The starting design was an 87-residue helical minibinder, set against an arginine-rich face of an excisionase family DNA binding protein from Nonomuraea polychroma. All structures and outcomes here were computed, with nothing measured at the bench.

Target sequence: MPTHGKTVVYPGRAMYDVDEAGVVLRLSRRYLYQEIRSGRLRSVKAGRARRVPADAIADYVKLLEQEAQVA

Starting binder: MSARERLRRIRRRLLRAFREVERDYRGDPEKARFLRRAYRAIARARSARALLRLLERIFREARDISEVQYPLFEAMDELERILREAQ

A model of the two together, with the target as the first chain:
Amino acid sequence: MPTHGKTVVYPGRAMYDVDEAGVVLRLSRRYLYQEIRSGRLRSVKAGRARRVPADAIADYVKLLEQEAQVA
Amino acid sequence: MSARERLRRIRRRLLRAFREVERDYRGDPEKARFLRRAYRAIARARSARALLRLLERIFREARDISEVQYPLFEAMDELERILREAQ
């Protein structure tokens, strides 16, 4: 069964806060911050606020798909 | 660098972050009060293990104060390393 749907569409949104990114990716907050700290999920700071660019979410999904294809 | 010196640096950095974020919440007394209580508890924790347990609780309770979430996770990660190395 194909569990990978179409690329997630982010109509007009360039940035997500960390909680929003967690909802989209279905990751716990702790796991998400772990992936941010390791560099696997890119994030940026706007003042003290941490944001996740839409491109970073897309790249992260591609990374997970590549890792899932390992034989 | 000694585990005690590492603990002091982690605590100092975290306390600075909490004080700075509290200033942004002067218009929200409930959140400002929470940040002040957390600050005091962080300052008083006596060991890496005690501090780690405290930060895990604060991390859960402060999910709507996003500005402290990454600093909290960073400190917890570093404390876990100190505790692993002490085995």

The binder's fourth helix made most of the contact. Its Tyr70 and Phe73 lay against the target helix bearing Tyr33, while its Glu74, Asp77 and Glu78 paired with target Arg37 and its Glu80 with target Arg30. Binder Phe59, Arg63 and Gln69 gathered around target Arg29, and Glu20 and Asp24, on the binder's first helix, reached Arg48 in a target loop. Each step changed the best design so far, called the baseline, and was compared with it.

E80N was predicted to make the binder far looser than the baseline. Glu80, on the fourth helix, had formed a salt bridge with target Arg30. With asparagine there, the binder could not be placed reliably on the target. Asparagine is shorter and uncharged, so losing the attraction to Arg30 was a plausible cause.

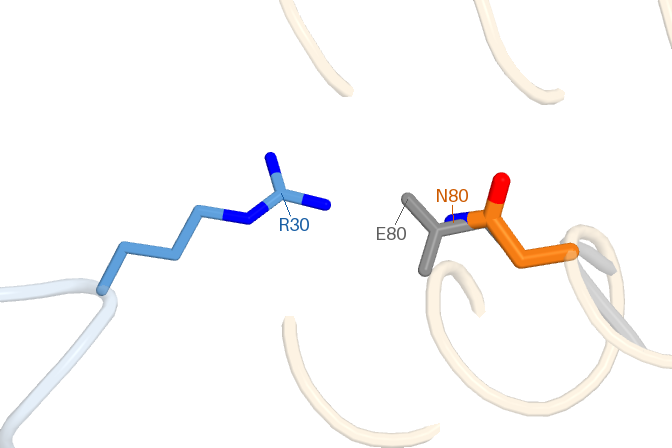
E80N laid onto the earlier design's pose beside target Arg30, with the old side chain gray, the new one orange and the target blue. Here and below, any dashes link polar atoms that lie close in one sampled model; only those that persist from model to model count as bonds in the text.

Here was the call for F73V: predicted binding was flat. Phenylalanine had touched target Arg30, Tyr33, Gln34 and Arg37, whereas the smaller valine reached only Arg30 and Tyr33. Binder Asp77 traded its salt bridge with Arg37 for one with Arg30 and a hydrogen bond to Gln34. Binder Met76 gained contact with Arg30, while binder Phe59 lost Tyr33. Gains and losses may have cancelled, and the change was not kept.

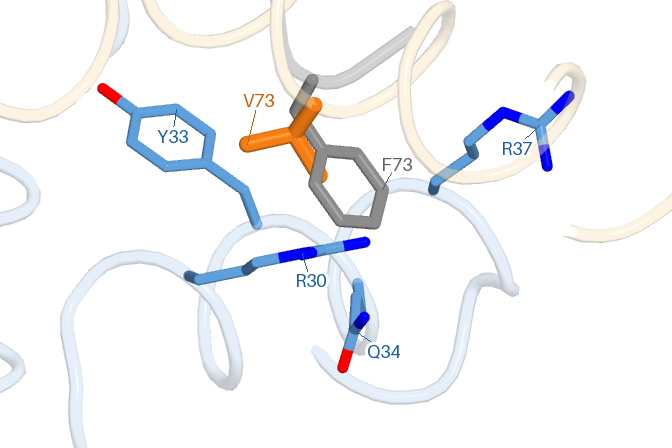
F73V with target Arg30, Tyr33, Gln34 and Arg37.

M76W — computed call: no real difference. Met76, on the fourth helix, had only grazed target Arg30, and tryptophan settled against it. A broad aromatic ring can be a good partner for arginine, but this added contact brought no evident benefit, so methionine stayed.

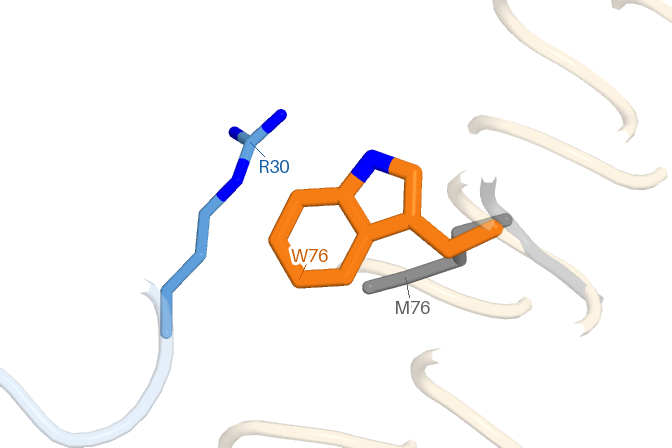
M76W beside target Arg30.

F59Y likely loosened binding relative to the baseline, according to the prediction. Phe59, on the third helix, had rested against target Arg29, Arg30 and Tyr33, with a backbone hydrogen bond to Arg29. Tyrosine adds only a hydroxyl, yet the variant had no dependable bound arrangement. Perhaps that polar group was hard to accommodate among the surrounding side chains.

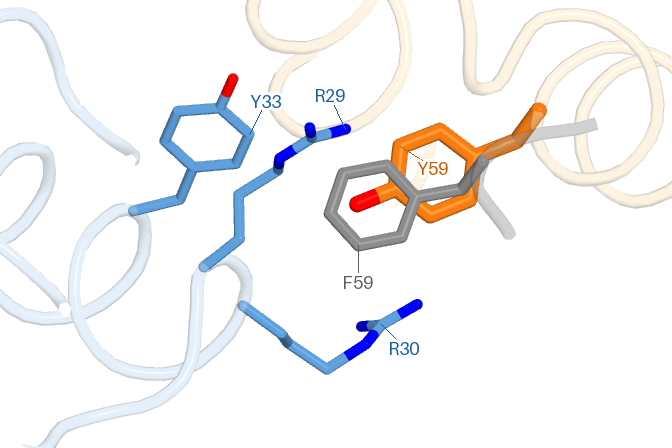
F59Y with target Arg29, Arg30 and Tyr33.

The call for D24Q was that expected binding went sharply down. Asp24 had tied the first helix to target Arg48 through a salt bridge, which neutral glutamine cannot form. The variant's placement was too uncertain to read new contacts from, but the result suggested that this baseline depended on the charge pair.

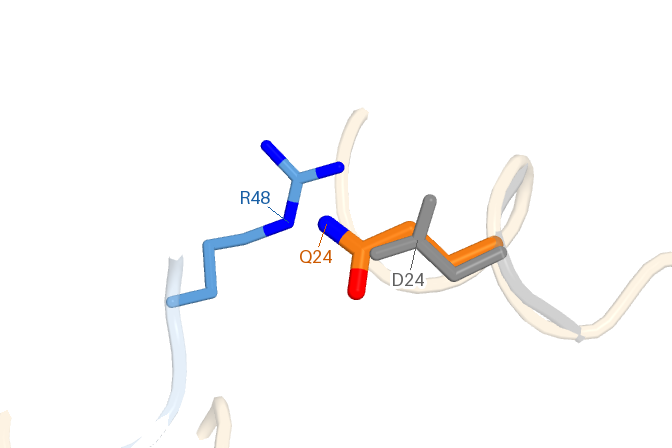
D24Q laid onto the earlier design's pose, beside target Arg48.

Q69I — predicted call: far worse. Gln69, on the fourth helix, had hydrogen-bonded to target Arg29 while leaning on target Tyr33. Isoleucine's side chain offers a greasy surface and nothing to accept a hydrogen bond. No convincing complex emerged, possibly because Arg29 had lost a polar partner.

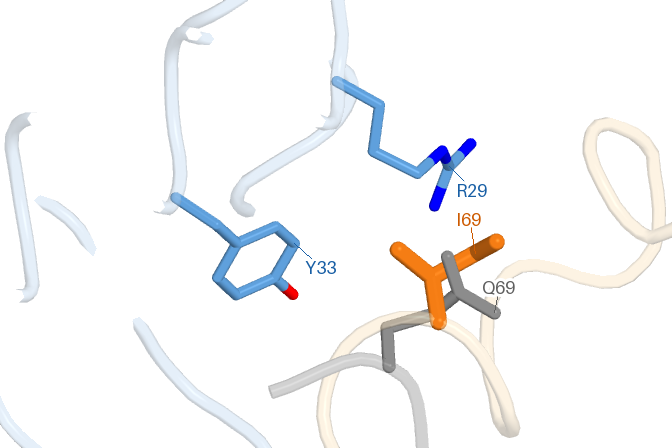
Q69I with target Arg29 and Tyr33.

Y70M was expected to make a tighter binder, and it became the baseline. Methionine kept the tyrosine's contacts with target Tyr33, Ile36 and Arg37 but gave up Arg50. Its flexible, nonpolar chain may have fitted this patch more comfortably than a rigid ring.

The effects spread beyond the fourth helix. Binder Glu20 and Asp24 lost their salt bridges to target Arg48, which instead had a backbone hydrogen bond with Asp24 and contact with binder Tyr25. Binder Ser66 gained a hydrogen bond to the backbone of target Arg50, and binder Asp77 lost its bridge to Arg37. The benefit could have come from this wider rearrangement as well.

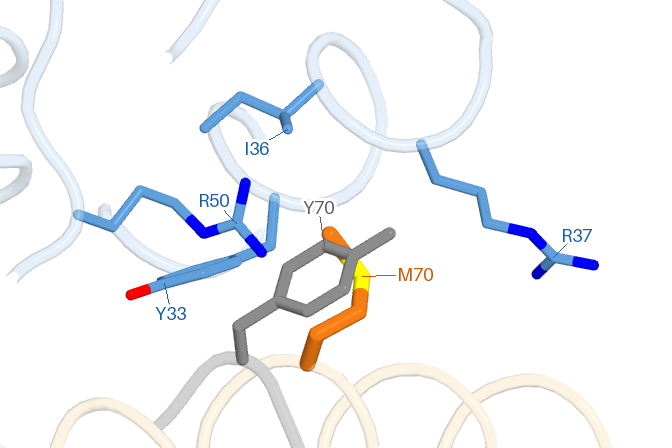
Y70M with target Tyr33, Ile36, Arg37 and Arg50.

Here was the call for D24Y: modelled binding was flat. Tyrosine lay against target Arg48 in place of the backbone hydrogen bond, and the new contacts made by binder Tyr25 and Ser66 disappeared. Removing this charge had been very costly with D24Q, but the salt bridge was already gone from the present baseline, which may explain the tolerance. Asp24 stayed.

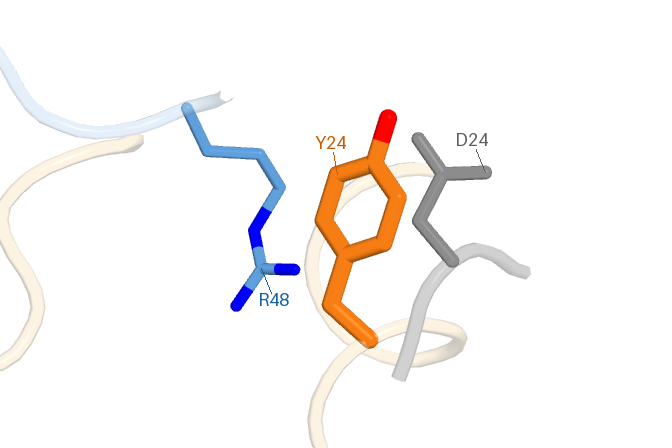
D24Y beside target Arg48.

F73V, now alongside Met70 — computed call: better. Valine touched target Arg30, Tyr33 and Gln34, just as phenylalanine did in this baseline. The difference appeared a helical turn away, where binder Asp77 gained a salt bridge to Arg30 and both hydrogen-bonded to and nestled against Gln34. The smaller side chain probably made room for this. On the starting design, a similar shift had cost Asp77 its bridge to target Arg37, whereas here that bridge was no longer there to lose. Val73 joined the baseline.

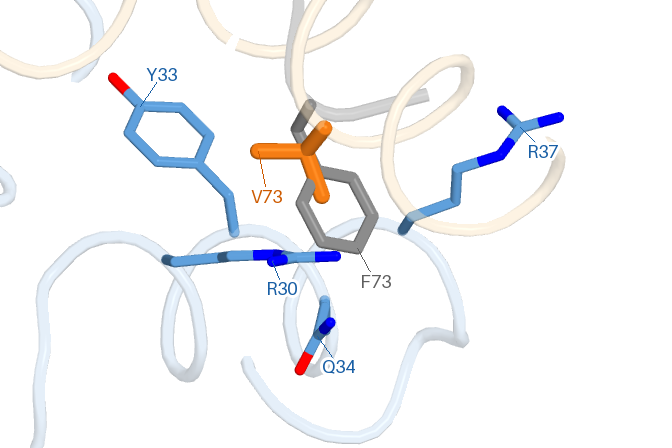
F73V among target Arg30, Tyr33, Gln34 and Arg37.

V21T left the binder neither tighter nor looser in the prediction. Neither valine nor the similarly shaped but more polar threonine made lasting contact with the target from this first-helix position. The interface apparently had little to respond to, and valine was retained.

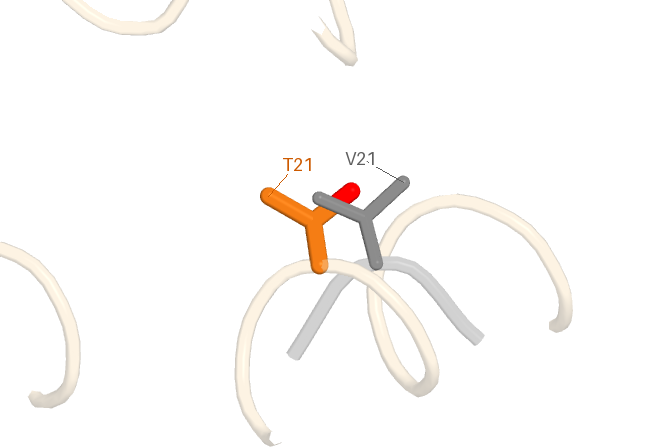
V21T, with no target residue near enough to be drawn.

For R63K, the call was that predicted binding held level. Arg63, in a binder loop, had a salt bridge with target Asp19 but also pressed against target Arg29, bringing positive charges close together. Lysine preserved the bridge and the contact without that close approach of charges. Any relief from repulsion seemed too small to matter, and the baseline kept arginine.

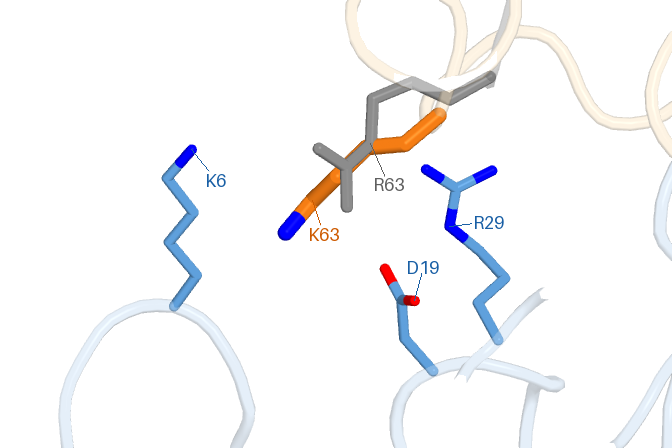
R63K with target Lys6, Asp19 and Arg29.

Q69D — predicted call: about the same. Aspartate replaced the hydrogen bond to target Arg29 with a salt bridge, and added a hydrogen bond to target Tyr33 while still touching it. Around target Arg48, binder Asp24 exchanged its backbone hydrogen bond for a salt bridge and packing, binder Tyr25 lost contact, and binder Glu67 lost a salt bridge. The local gains may have been offset there. Glutamine stayed, although another polar partner for Arg29 was evidently acceptable.

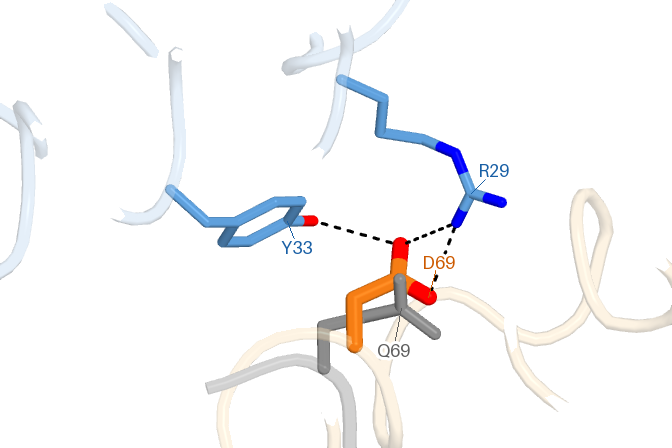
Q69D with target Arg29 and Tyr33.

E80R was computed to make a much looser binder than the baseline. The new arginine touched target Arg30, but it put a positive charge where glutamate had supplied a salt bridge. Binder Met76 also lost its contact with Arg30. Turning attraction into repulsion was the likely problem, and together with E80N it pointed to a need for negative charge here.

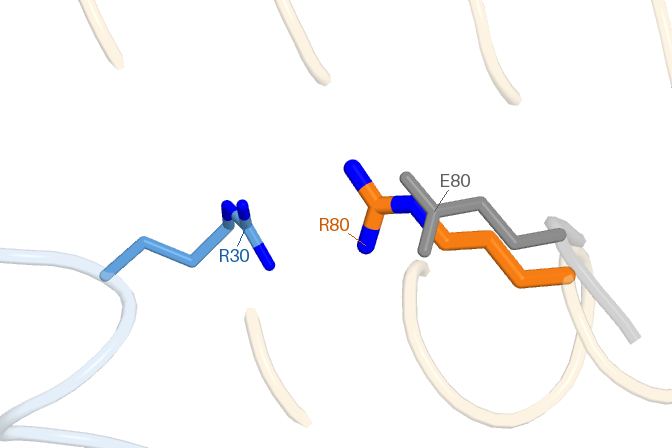
E80R beside target Arg30.

Here was the call for S66E: predicted binding was up. In this baseline, Ser66, near the start of the fourth helix, had hydrogen-bonded to the backbone of target Arg48. Glutamate instead lay along target Tyr33 and Arg50, forming a hydrogen bond with the tyrosine and a salt bridge with the arginine. Its greater reach and negative charge probably let it engage side chains that serine could not. Glu66 was carried forward.

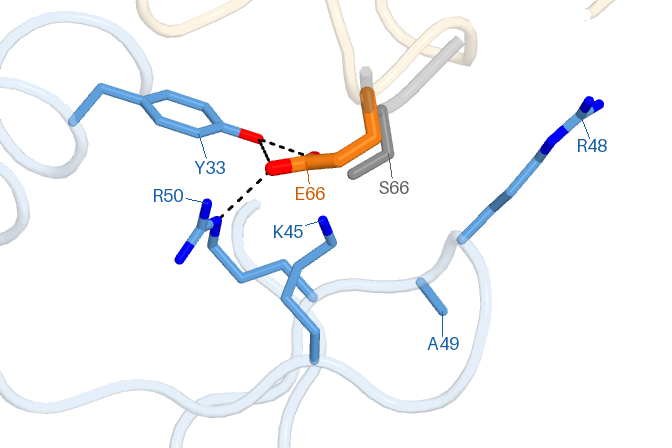
S66E with target Tyr33, Lys45, Arg48, Ala49 and Arg50.

E80F — modelled call: worse. The salt bridge to target Arg30 vanished, and phenylalanine found no consistent contact to replace it. Neutral polar, positive and aromatic replacements had now all fallen short of glutamate, and the simplest common explanation was the missing acid.

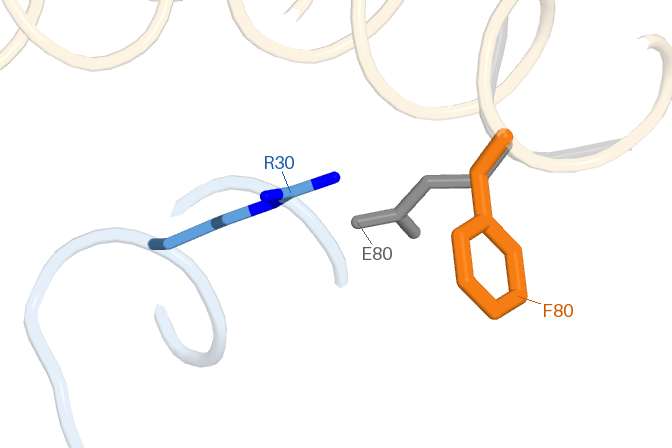
E80F beside target Arg30.

Q69I, applied to the current baseline, was predicted to loosen binding. This time the complex could be examined: isoleucine still rested on target Tyr33, but the hydrogen bond to target Arg29 was gone, and binder Val73 lost contact with target Arg30. Since aspartate had been tolerated and isoleucine had hurt in both settings, a polar link to Arg29 looked like the important feature.

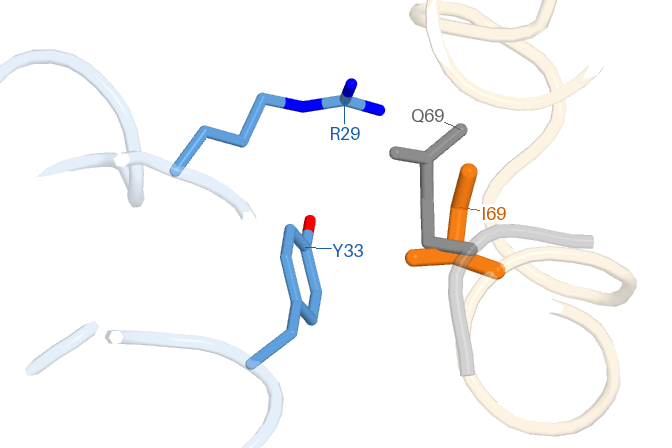
Q69I beside target Arg29 and Tyr33.

The call for D24E was that expected binding stayed flat. Glutamate kept both the negative charge and the backbone hydrogen bond to target Arg48. A contact made through the backbone need not depend much on side-chain length, which fitted this result. Aspartate remained.

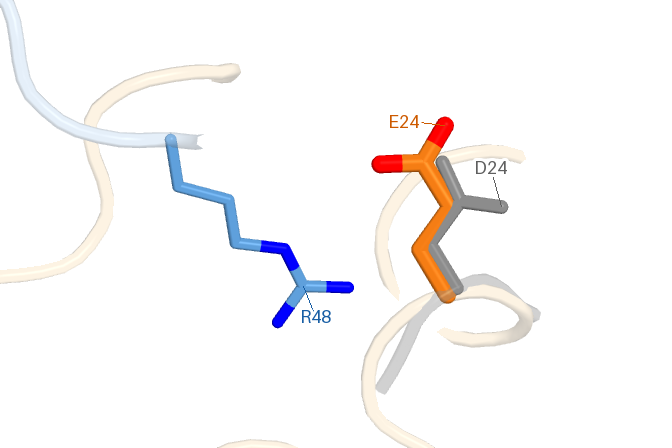
D24E beside target Arg48.

E67S — computed call: no real difference. Glu67, on the fourth helix, had lain against target Arg48 and formed a salt bridge with it. Serine merely brushed target Lys45, and binder Val73 lost contact with target Gln34. The contacts did not explain why these losses cost so little, and the change was not kept.

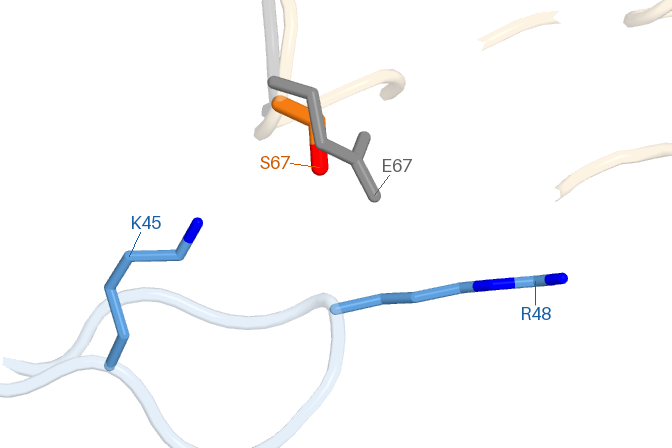
E67S with target Lys45 and Arg48.

The best design overall carried Y70M, F73V and S66E. It was predicted to bind far better than the starting design, and its interface was modelled with confidence.

Final binder: MSARERLRRIRRRLLRAFREVERDYRGDPEKARFLRRAYRAIARARSARALLRLLERIFREARDIEEVQMPLVEAMDELERILREAQ

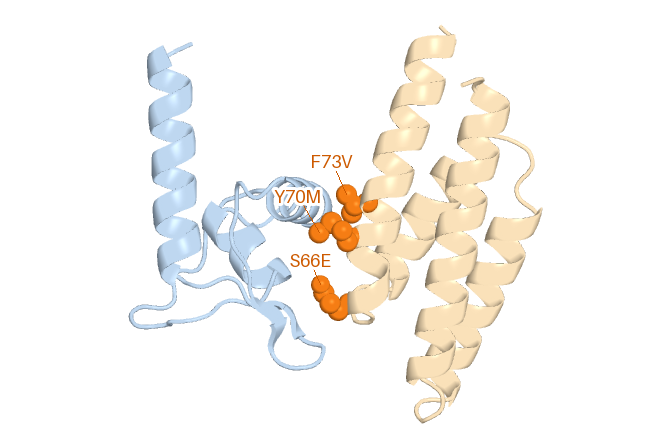
The whole final complex, with the target pale blue, the binder pale orange and the side chains changed by S66E, Y70M and F73V as orange spheres.

Against this target, the predictions favored a binder whose fourth helix combined well-placed acids with modest nonpolar side chains. The clearest need was glutamate at binder position 80, facing target Arg30, which binder Asp77 also engaged. Glutamate at 66 suited target Arg50 and Tyr33, and position 69 needed a polar partner for target Arg29, with glutamine or aspartate both serving. Around target Tyr33, flexible methionine at 70 was preferred to tyrosine, and small valine at 73 was preferred to phenylalanine once that methionine was present. On the third helix, phenylalanine at 59 was favored against target Arg29 and Arg30.

The changes to avoid were removing or reversing the charge at binder position 80, putting a nonpolar side chain such as isoleucine at 69, adding a hydroxyl to the ring at 59, and neutralizing Asp24 while it held a salt bridge to target Arg48. Binder positions 21, 63, 67 and 76 tolerated the replacements tried, as did 24 once its bridge was gone. Extra bulk or another salt bridge did not reliably help: the predictions favored acids that reached Arg30 and Arg50, with compact packing around Tyr33.